# Nanobody design against an HTH cro/C1-type domain-containing protein

The site on this Enterobacterales HTH cro/C1-type domain-containing protein mixes hydrophobic helix surfaces with charged side chains and exposed loop backbone. The chemical problem is to cover the greasy parts without leaving polar groups stripped of water and unpaired. Nothing here is measured in a lab: structures and outcomes alike are computed predictions.

Target sequence: MKRSHDTVIINHRLINRQGNTVIGKRLRLARVNVGLTQAELGRQAGIDEESAGARVSQYEKETHAPDFKLVCRFAAVLDVPEAYFYAVDDDLATLILQYHRYKKNNPNSTLLITPQ

Starting nanobody (VHH) sequence: DVQLVESGGGLVQPGGSLRLSCAASGFTLSEYRMGWFRQAPGKEREFIGGITPLFGDTYYAVSVKGRFTISRDNSKNTLYLQMNSLRPEDTAVYYCAAGEDGYGRSADRYRYWGQGTLVTVSS

The two are predicted to dock like this:
Amino acid sequence: MKRSHDTVIINHRLINRQGNTVIGKRLRLARVNVGLTQAELGRQAGIDEESAGARVSQYEKETHAPDFKLVCRFAAVLDVPEAYFYAVDDDLATLILQYHRYKKNNPNSTLLITPQ
Amino acid sequence: DVQLVESGGGLVQPGGSLRLSCAASGFTLSEYRMGWFRQAPGKEREFIGGITPLFGDTYYAVSVKGRFTISRDNSKNTLYLQMNSLRPEDTAVYYCAAGEDGYGRSADRYRYWGQGTLVTVSS
Repeated sequence: MKRSHDTVIINHRLINRQGNTVIGKRLRLARVNVGLTQAELGRQAGIDEESAGARVSQYEKETHAPDFKLVCRFAAVLDVPEAYFYAVDDDLATLILQYHRYKKNNPNSTLLITPQ
Repeated sequence: DVQLVESGGGLVQPGGSLRLSCAASGFTLSEYRMGWFRQAPGKEREFIGGITPLFGDTYYAVSVKGRFTISRDNSKNTLYLQMNSLRPEDTAVYYCAAGEDGYGRSADRYRYWGQGTLVTVSS
């Protein structure tokens, strides 16, 4: 539905109804990539075992948002930069992942991007 | 509707090569962990190999490593299995599968399955 209350503004509640967030799809894809279940990801990220699967499911469906400290723990478990979860543009997200893999294999190098 | 359709199976001599295709419809193949399995008569379904969604990394069962290669063409939404140096024990029905969860080597982690294509390796 549209945002009738978009009004808006949203200080704490209205939020961000206008925002295009991608944390859910990024989290799911990174989790599936490493082969973890939702419960396993949550547990490794420090969520209590009894709620780990449910909370990760909520984050992937975007019914609830993880705070930044938790996103950083997800990033560490999933071996992706935390920025990946916030890159709405798919091309930027891909570049972030490519940079991450490059620096892991070349930790003392400097990467230069040349316009084409 | 989600569908996986394998093709390319057939009869081949030992030492020969064959390429299988798996065309996906109803979903984007690069959003899933994709895998190949096979089942010989009277045996349990065996994991052959898979490909990860984000990076396209491939991994293989020991029985086929070095002989089989998995690739995908995202523009055609198609997964491939190149089989080289085929042996009689490679005779089986070959299945592609798409998974959303889990470790990627167990059949129970794959939700969508093709109907299979028969590969027979015989003199």

Numbering runs sequentially along each chain and follows no antibody scheme. Each mutant is made from, and compared with, the best design so far, called the baseline. All replacements are in the binder.

Mutant 1 combines p.Thr52Gln in CDR2 with p.Arg109Gln in CDR3. Thr52 hydrogen-bonds to target Asn33, while Arg109 only grazes target Thr37. With both in place, the binder is predicted to roughly match the baseline, so neither is kept. Gln52 merely brushes target Asn33, and Gln109 has no stable partner. Nearby contacts shift, but the threonine's hydrogen bond appears dispensable.

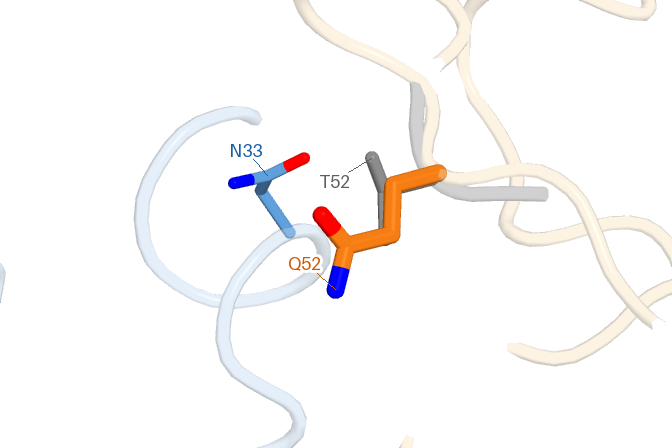
The p.Thr52Gln replacement beside target Asn33, with the old side chain gray, the new one orange and the target blue. In every panel, a dashed line is a polar contact in that particular model; the text follows the consensus of the predictions, so the two can differ.

Mutant 2 carries p.Ser30Phe in CDR1 and p.Leu54Trp in CDR2. Ser30 skims target Leu29; Leu54 rests against target Leu29, Ala30, Asn33 and Leu97, its backbone hydrogen-bonding to that asparagine. When introduced together, they severely impair predicted binding. No reliable complex emerges. Tryptophan may be too large for the leucine's niche, though the phenylalanine could contribute.

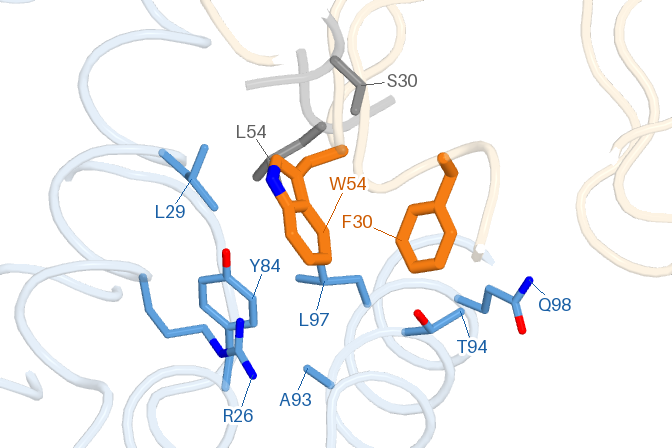
The p.Leu54Trp and p.Ser30Phe replacements among target residues including Leu29, Tyr84 and Leu97.

Mutant 3 pairs p.Arg33Met in CDR1 with p.Pro53Gln in CDR2. Binder Arg33 hydrogen-bonds to the backbone of target Val32 and Asn33, and Pro53 lies against those residues and target Leu29. Modeling suggests a large loss of affinity. The bound arrangement becomes uncertain, perhaps because flexible, polar glutamine fits this largely nonpolar patch less well than a compact ring.

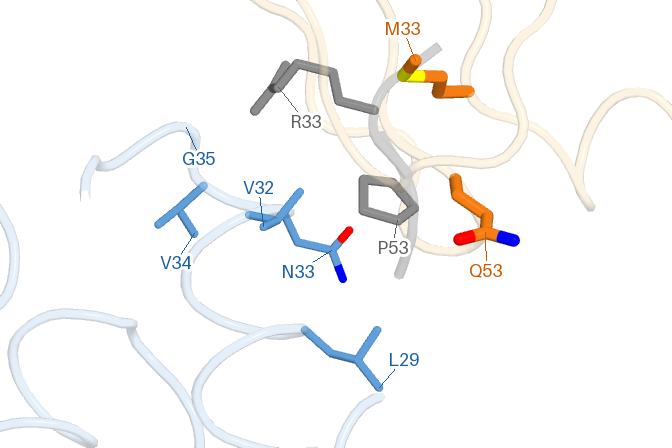
The p.Pro53Gln and p.Arg33Met replacements near target Leu29, Val32 and Asn33.

Mutant 4 joins p.Arg33Tyr with p.Asp101Arg in CDR3. Binder Arg33 bonds to the target backbone as above, and Asp101 forms a salt bridge with target Arg31. Checked in silico, the pair looks like a major downgrade. New contacts cannot be assigned, but the charge reversal plausibly sets one arginine against another. The tyrosine's share is unknown.

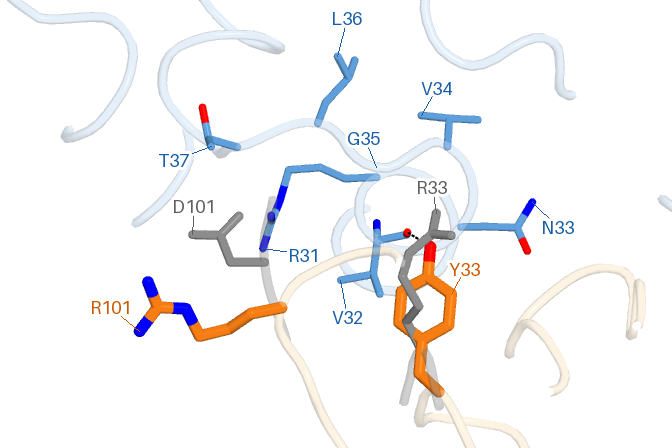
The p.Arg33Tyr and p.Asp101Arg replacements along target Arg31 through Thr37.

Mutant 5 introduces p.Thr52Arg and, in CDR3, p.Glu100Asp. Thr52 hydrogen-bonds to target Asn33, while Glu100 only brushes target Arg28, Arg31 and Val32. The computed call is improved binding, and both replacements enter the baseline. Arg52 makes little contact, but Asp100 settles against target Arg28 in a salt bridge and hydrogen-bonds through its backbone to target Arg31. Binder Tyr103 also gains a main-chain bond with target Gly35. The shorter acid may position its charge better, although it is not tested alone.

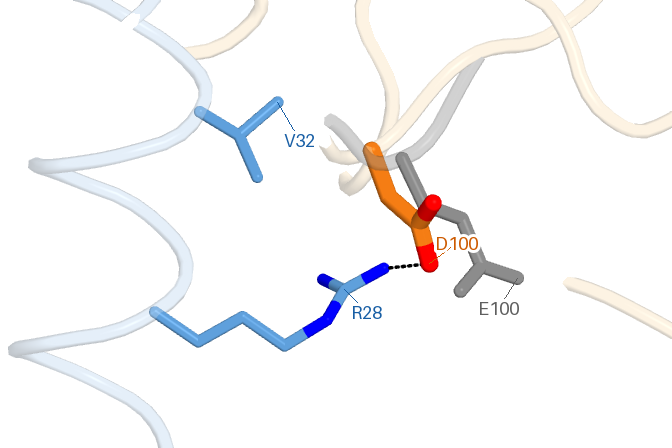
The p.Glu100Asp replacement with target Arg28 and Val32.

Mutant 6 has only p.Gly102Val, at a CDR3 glycine lightly touching target Gly35, Leu36 and Thr37. So changed, the binder is expected to bind far less readily. It finds no convincing placement. Probably a side chain crowds the target loop, or CDR3 needs a backbone shape that glycine adopts most easily.

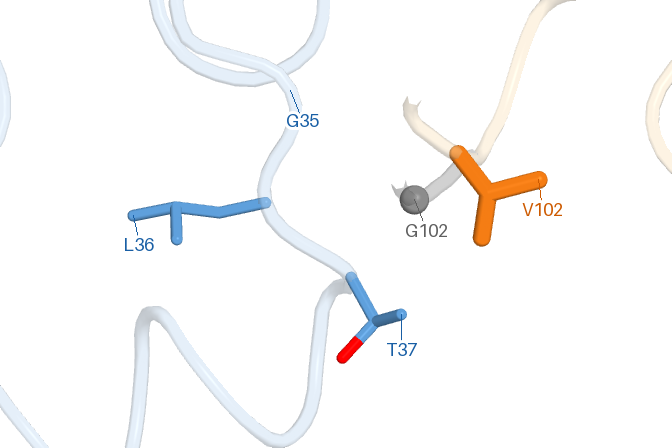
The p.Gly102Val replacement beside target Gly35, Leu36 and Thr37.

Mutant 7 combines p.Leu54Asp and p.Asp100Asn. Leu54 sits against target Leu29, Asn33 and Leu97, and Asp100 pairs with target Arg28. With these in place, the binder is predicted to fall far short of the baseline. No trustworthy complex remains. Burying a carboxylate among leucines is likely costly, and neutralizing position 100 may add to the loss.

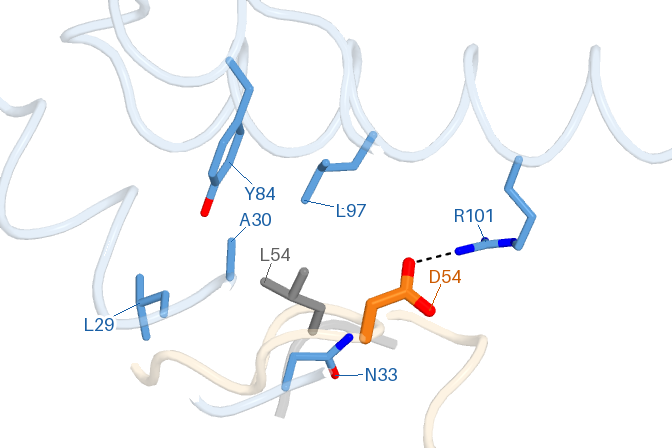
The p.Leu54Asp replacement amid target Leu29, Asn33, Tyr84 and Leu97.

Mutant 8 carries p.Phe55Ile alone, at a CDR2 ring that leans on target Leu97 and Arg101. When introduced, it sharply impairs modeled binding. The binder's position becomes uncertain, so hydrophobicity alone seems insufficient: branched isoleucine probably lacks the reach and flat face that suit these target side chains.

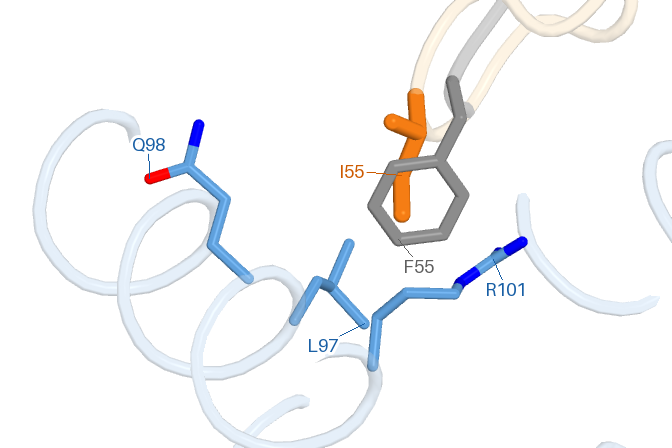
The p.Phe55Ile replacement with target Leu97, Gln98 and Arg101.

Mutant 9 pairs p.Leu54Gly with p.Asp101Ala. Leu54 contacts the target's leucine patch, while Asp101 bridges to target Arg31 and rests on target Thr37. Modeling suggests that affinity drops steeply. No dependable interface appears. Removing hydrophobic packing or removing the charge pair could each account for this.

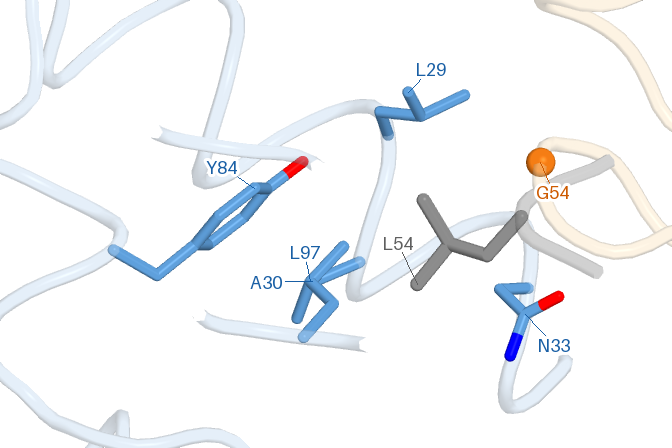
The p.Leu54Gly replacement laid onto the baseline pose, near target Leu29, Asn33 and Leu97.

Mutant 10 brings p.Tyr32Trp in CDR1 and p.Tyr103Ser in CDR3. Tyr32 skims target Arg28 and Val32, and Tyr103 shares a main-chain hydrogen bond with target Gly35. In silico this looks like an upgrade, and both are carried forward. Trp32 remains peripheral, Ser103 keeps the bond, which needs no ring, and binder Phe55 now also reaches target Gln98. These contacts do not clearly explain the gain.

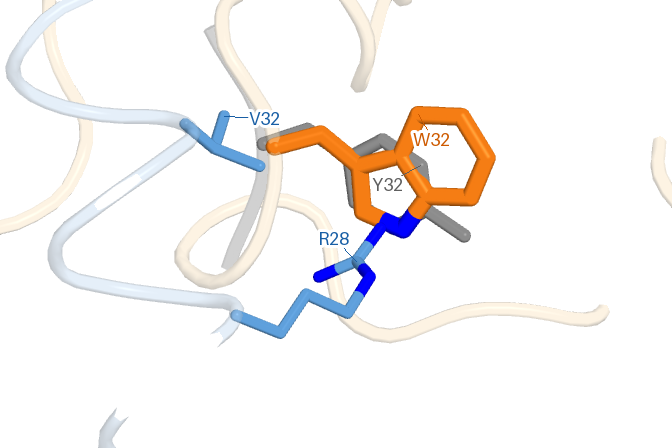
The p.Tyr32Trp replacement beside target Arg28 and Val32.

Mutant 11 combines p.Arg52Gly and p.Gly102Gln. In the current baseline, Arg52 hydrogen-bonds to the backbone of target Asn33, and Gly102 makes a main-chain bond with target Leu36. The computed call is greatly weakened binding. There is no credible bound structure; as with valine, a side chain at position 102 may be enough to disrupt the fit.

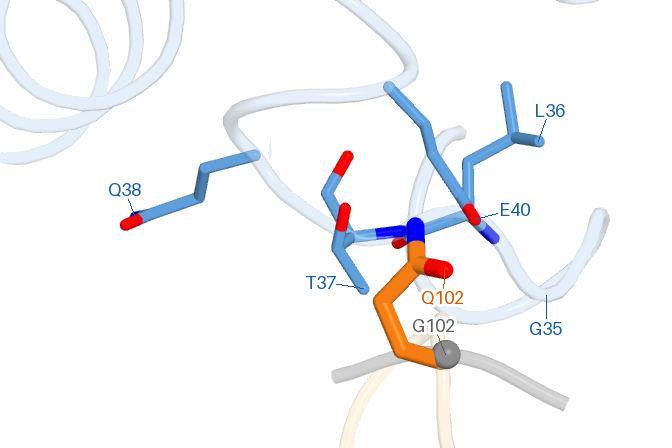
The p.Gly102Gln replacement laid onto the baseline pose, by target Gly35 through Gln38 and Glu40.

Mutant 12 carries p.Arg52His and p.Asp57Gln, both in CDR2. Arg52 bonds to the backbone of target Asn33, and Asp57 forms a salt bridge with target Arg101. The binder is now predicted to bind much less readily. Its placement is unresolved. Since position 52 accepts threonine, glutamine and arginine, the missing charge at 57 is the likelier cause, though histidine is not cleared.

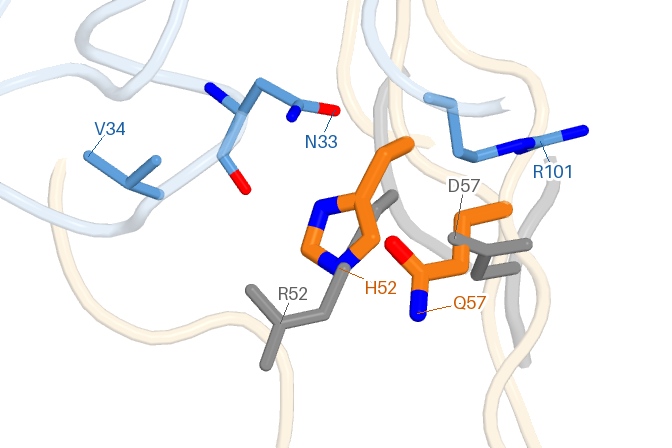
The p.Arg52His and p.Asp57Gln replacements with target Asn33, Val34 and Arg101.

Mutant 13 pairs p.Pro53Phe with p.Gly102Leu. Pro53 nestles against target Leu29, Val32 and Asn33, while Gly102 bonds to target Leu36. With both in place, the modeled binder greatly underperforms the baseline. No reliable contacts can be read, and added bulk at either close approach could hold the surfaces apart.

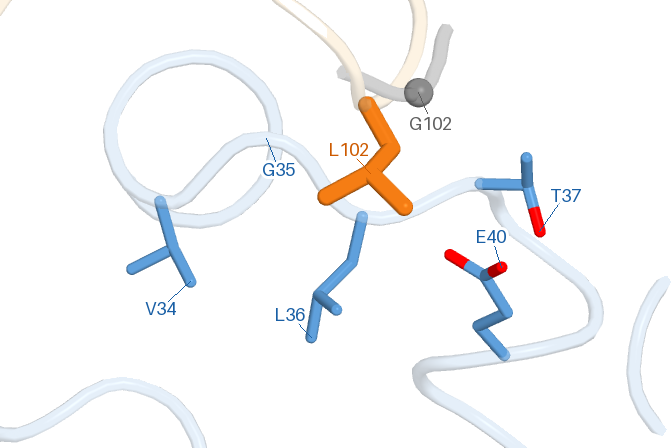
The p.Gly102Leu replacement laid onto the baseline pose, near target Val34 through Thr37 and Glu40.

Mutant 14 combines p.Ser30Gly and p.Pro53Gln. Ser30 grazes target Leu29, part of the patch that Pro53 covers. Introduced together, they strongly impair predicted binding. The complex is again ill-defined. Sharing Gln53 with mutant 3 points toward that replacement, without isolating it.

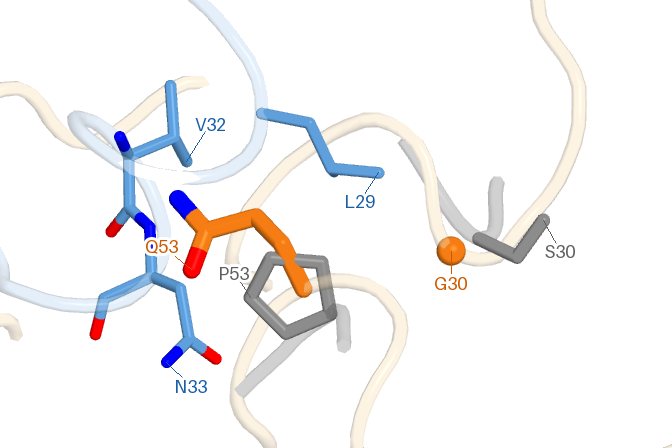
The p.Pro53Gln and p.Ser30Gly replacements laid onto the baseline pose, with target Leu29, Val32 and Asn33.

Mutant 15 carries p.Arg52Asn and p.Leu54Ala. Both original residues hydrogen-bond to target Asn33, and Leu54 also contacts target Leu29 and Leu97. Modeling suggests a heavy loss of affinity. No convincing arrangement results, possibly because alanine is too short to cover those leucines.

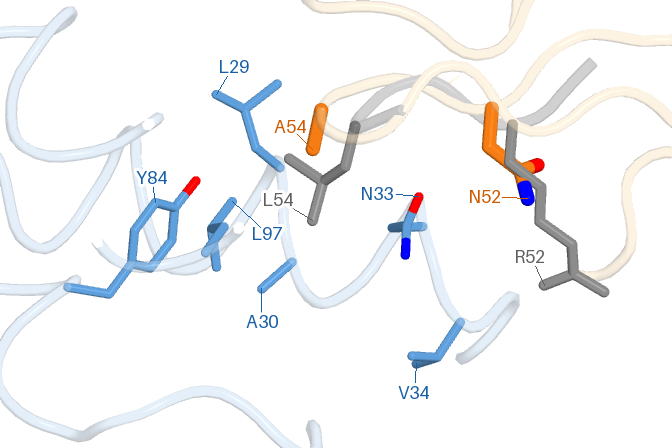
The p.Leu54Ala and p.Arg52Asn replacements near target Leu29, Asn33 and Leu97.

Mutant 16 introduces p.Arg52Ile and p.Leu54Ser, replacing the same partners of target Asn33 and the leucine patch. Checked computationally, this looks like a severe downgrade. The interface cannot be placed with confidence. Small, polar serine probably leaves the patch uncovered, though isoleucine may also matter.

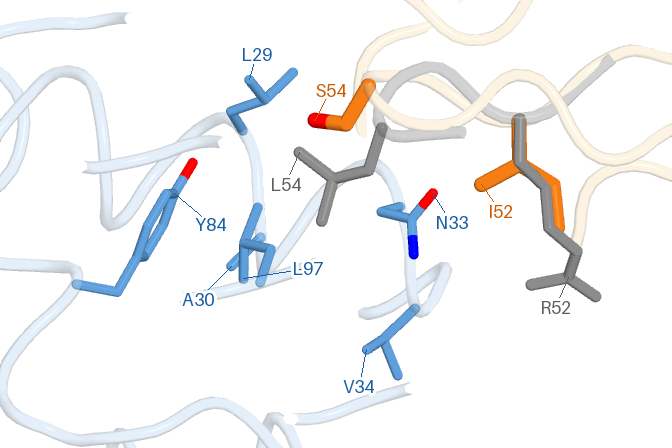
The p.Arg52Ile and p.Leu54Ser replacements laid onto the baseline pose, by target Leu29, Asn33 and Leu97.

Mutant 17 pairs p.Pro53Ala with p.Gly102Ser. The proline covers target Leu29, Val32 and Asn33, and the glycine bonds to target Leu36. The predicted call is much weaker binding. No dependable pose survives even with these small side chains, suggesting that backbone geometry matters at one or both positions.

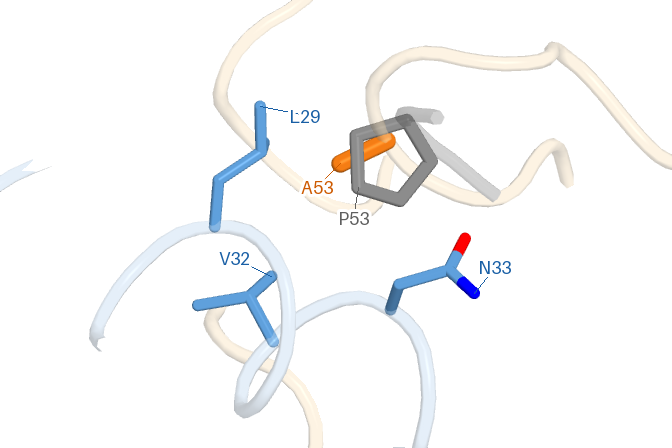
The p.Pro53Ala replacement laid onto the baseline pose, with target Leu29, Val32 and Asn33.

Mutant 18 has only p.Arg33Ala, at the CDR1 arginine that hydrogen-bonds to the backbone of target Val32 and Asn33. The binder is now expected to bind more readily, and the replacement is kept. Ala33 just brushes target Val32, while binder Arg109 gains a salt bridge with target Glu40 and a hydrogen bond to the backbone of target Gly35. Binder Glu31 loses its backbone bond to target Arg28, and binder Asp100 loses its salt bridge to target Arg28 and its backbone bond to target Arg31. Removing the long side chain may let the binder settle toward the target loop, a trade that apparently outweighs the losses.

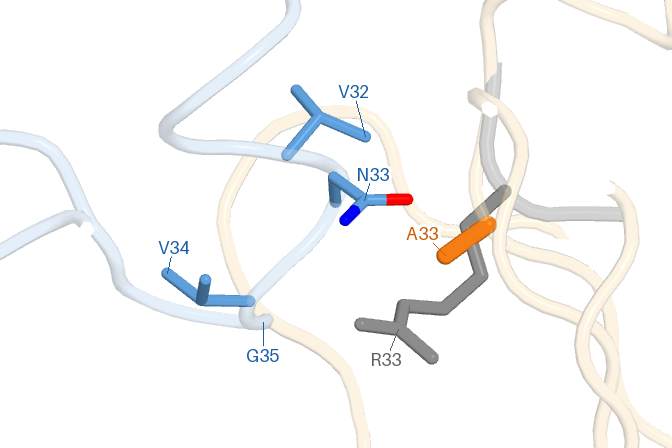
The p.Arg33Ala replacement beside target Val32 through Gly35.

The best design overall is mutant 18, which carries p.Tyr32Trp, p.Arg33Ala, p.Thr52Arg, p.Glu100Asp and p.Tyr103Ser. It is predicted to bind far better than the starting nanobody, with a confidently modeled interface.

Final sequence: DVQLVESGGGLVQPGGSLRLSCAASGFTLSEWAMGWFRQAPGKEREFIGGIRPLFGDTYYAVSVKGRFTISRDNSKNTLYLQMNSLRPEDTAVYYCAAGDDGSGRSADRYRYWGQGTLVTVSS

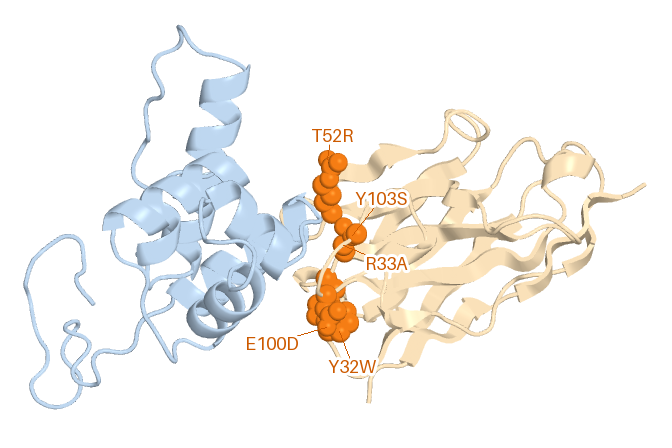
The whole final complex, with the target pale blue, the binder pale orange and side chains that differ from the start as orange spheres.

The predictions favor a closely fitted hydrophobic CDR2: proline at 53 against target Leu29, Val32 and Asn33, leucine at 54 against target Leu29, Asn33 and Leu97, and an aromatic ring at 55 over target Leu97, Gln98 and Arg101. Around it they favor complementary charges, with binder Asp57 facing target Arg101, binder Asp101 facing target Arg31 and binder Arg109 facing target Glu40. The target loop is best met with backbone, through glycine at binder position 102 and the main chain at 103, where serine suffices. At binder position 33, small alanine is preferred to arginine despite the hydrogen bonds given up.

The predictions disfavor a side chain at binder position 102 and isoleucine in place of the ring at 55, each supported by a single replacement. On the less direct evidence of paired replacements, they also argue against replacing Pro53, making Leu54 larger, smaller or polar, and neutralizing or reversing the binder's acids at 57 and 101.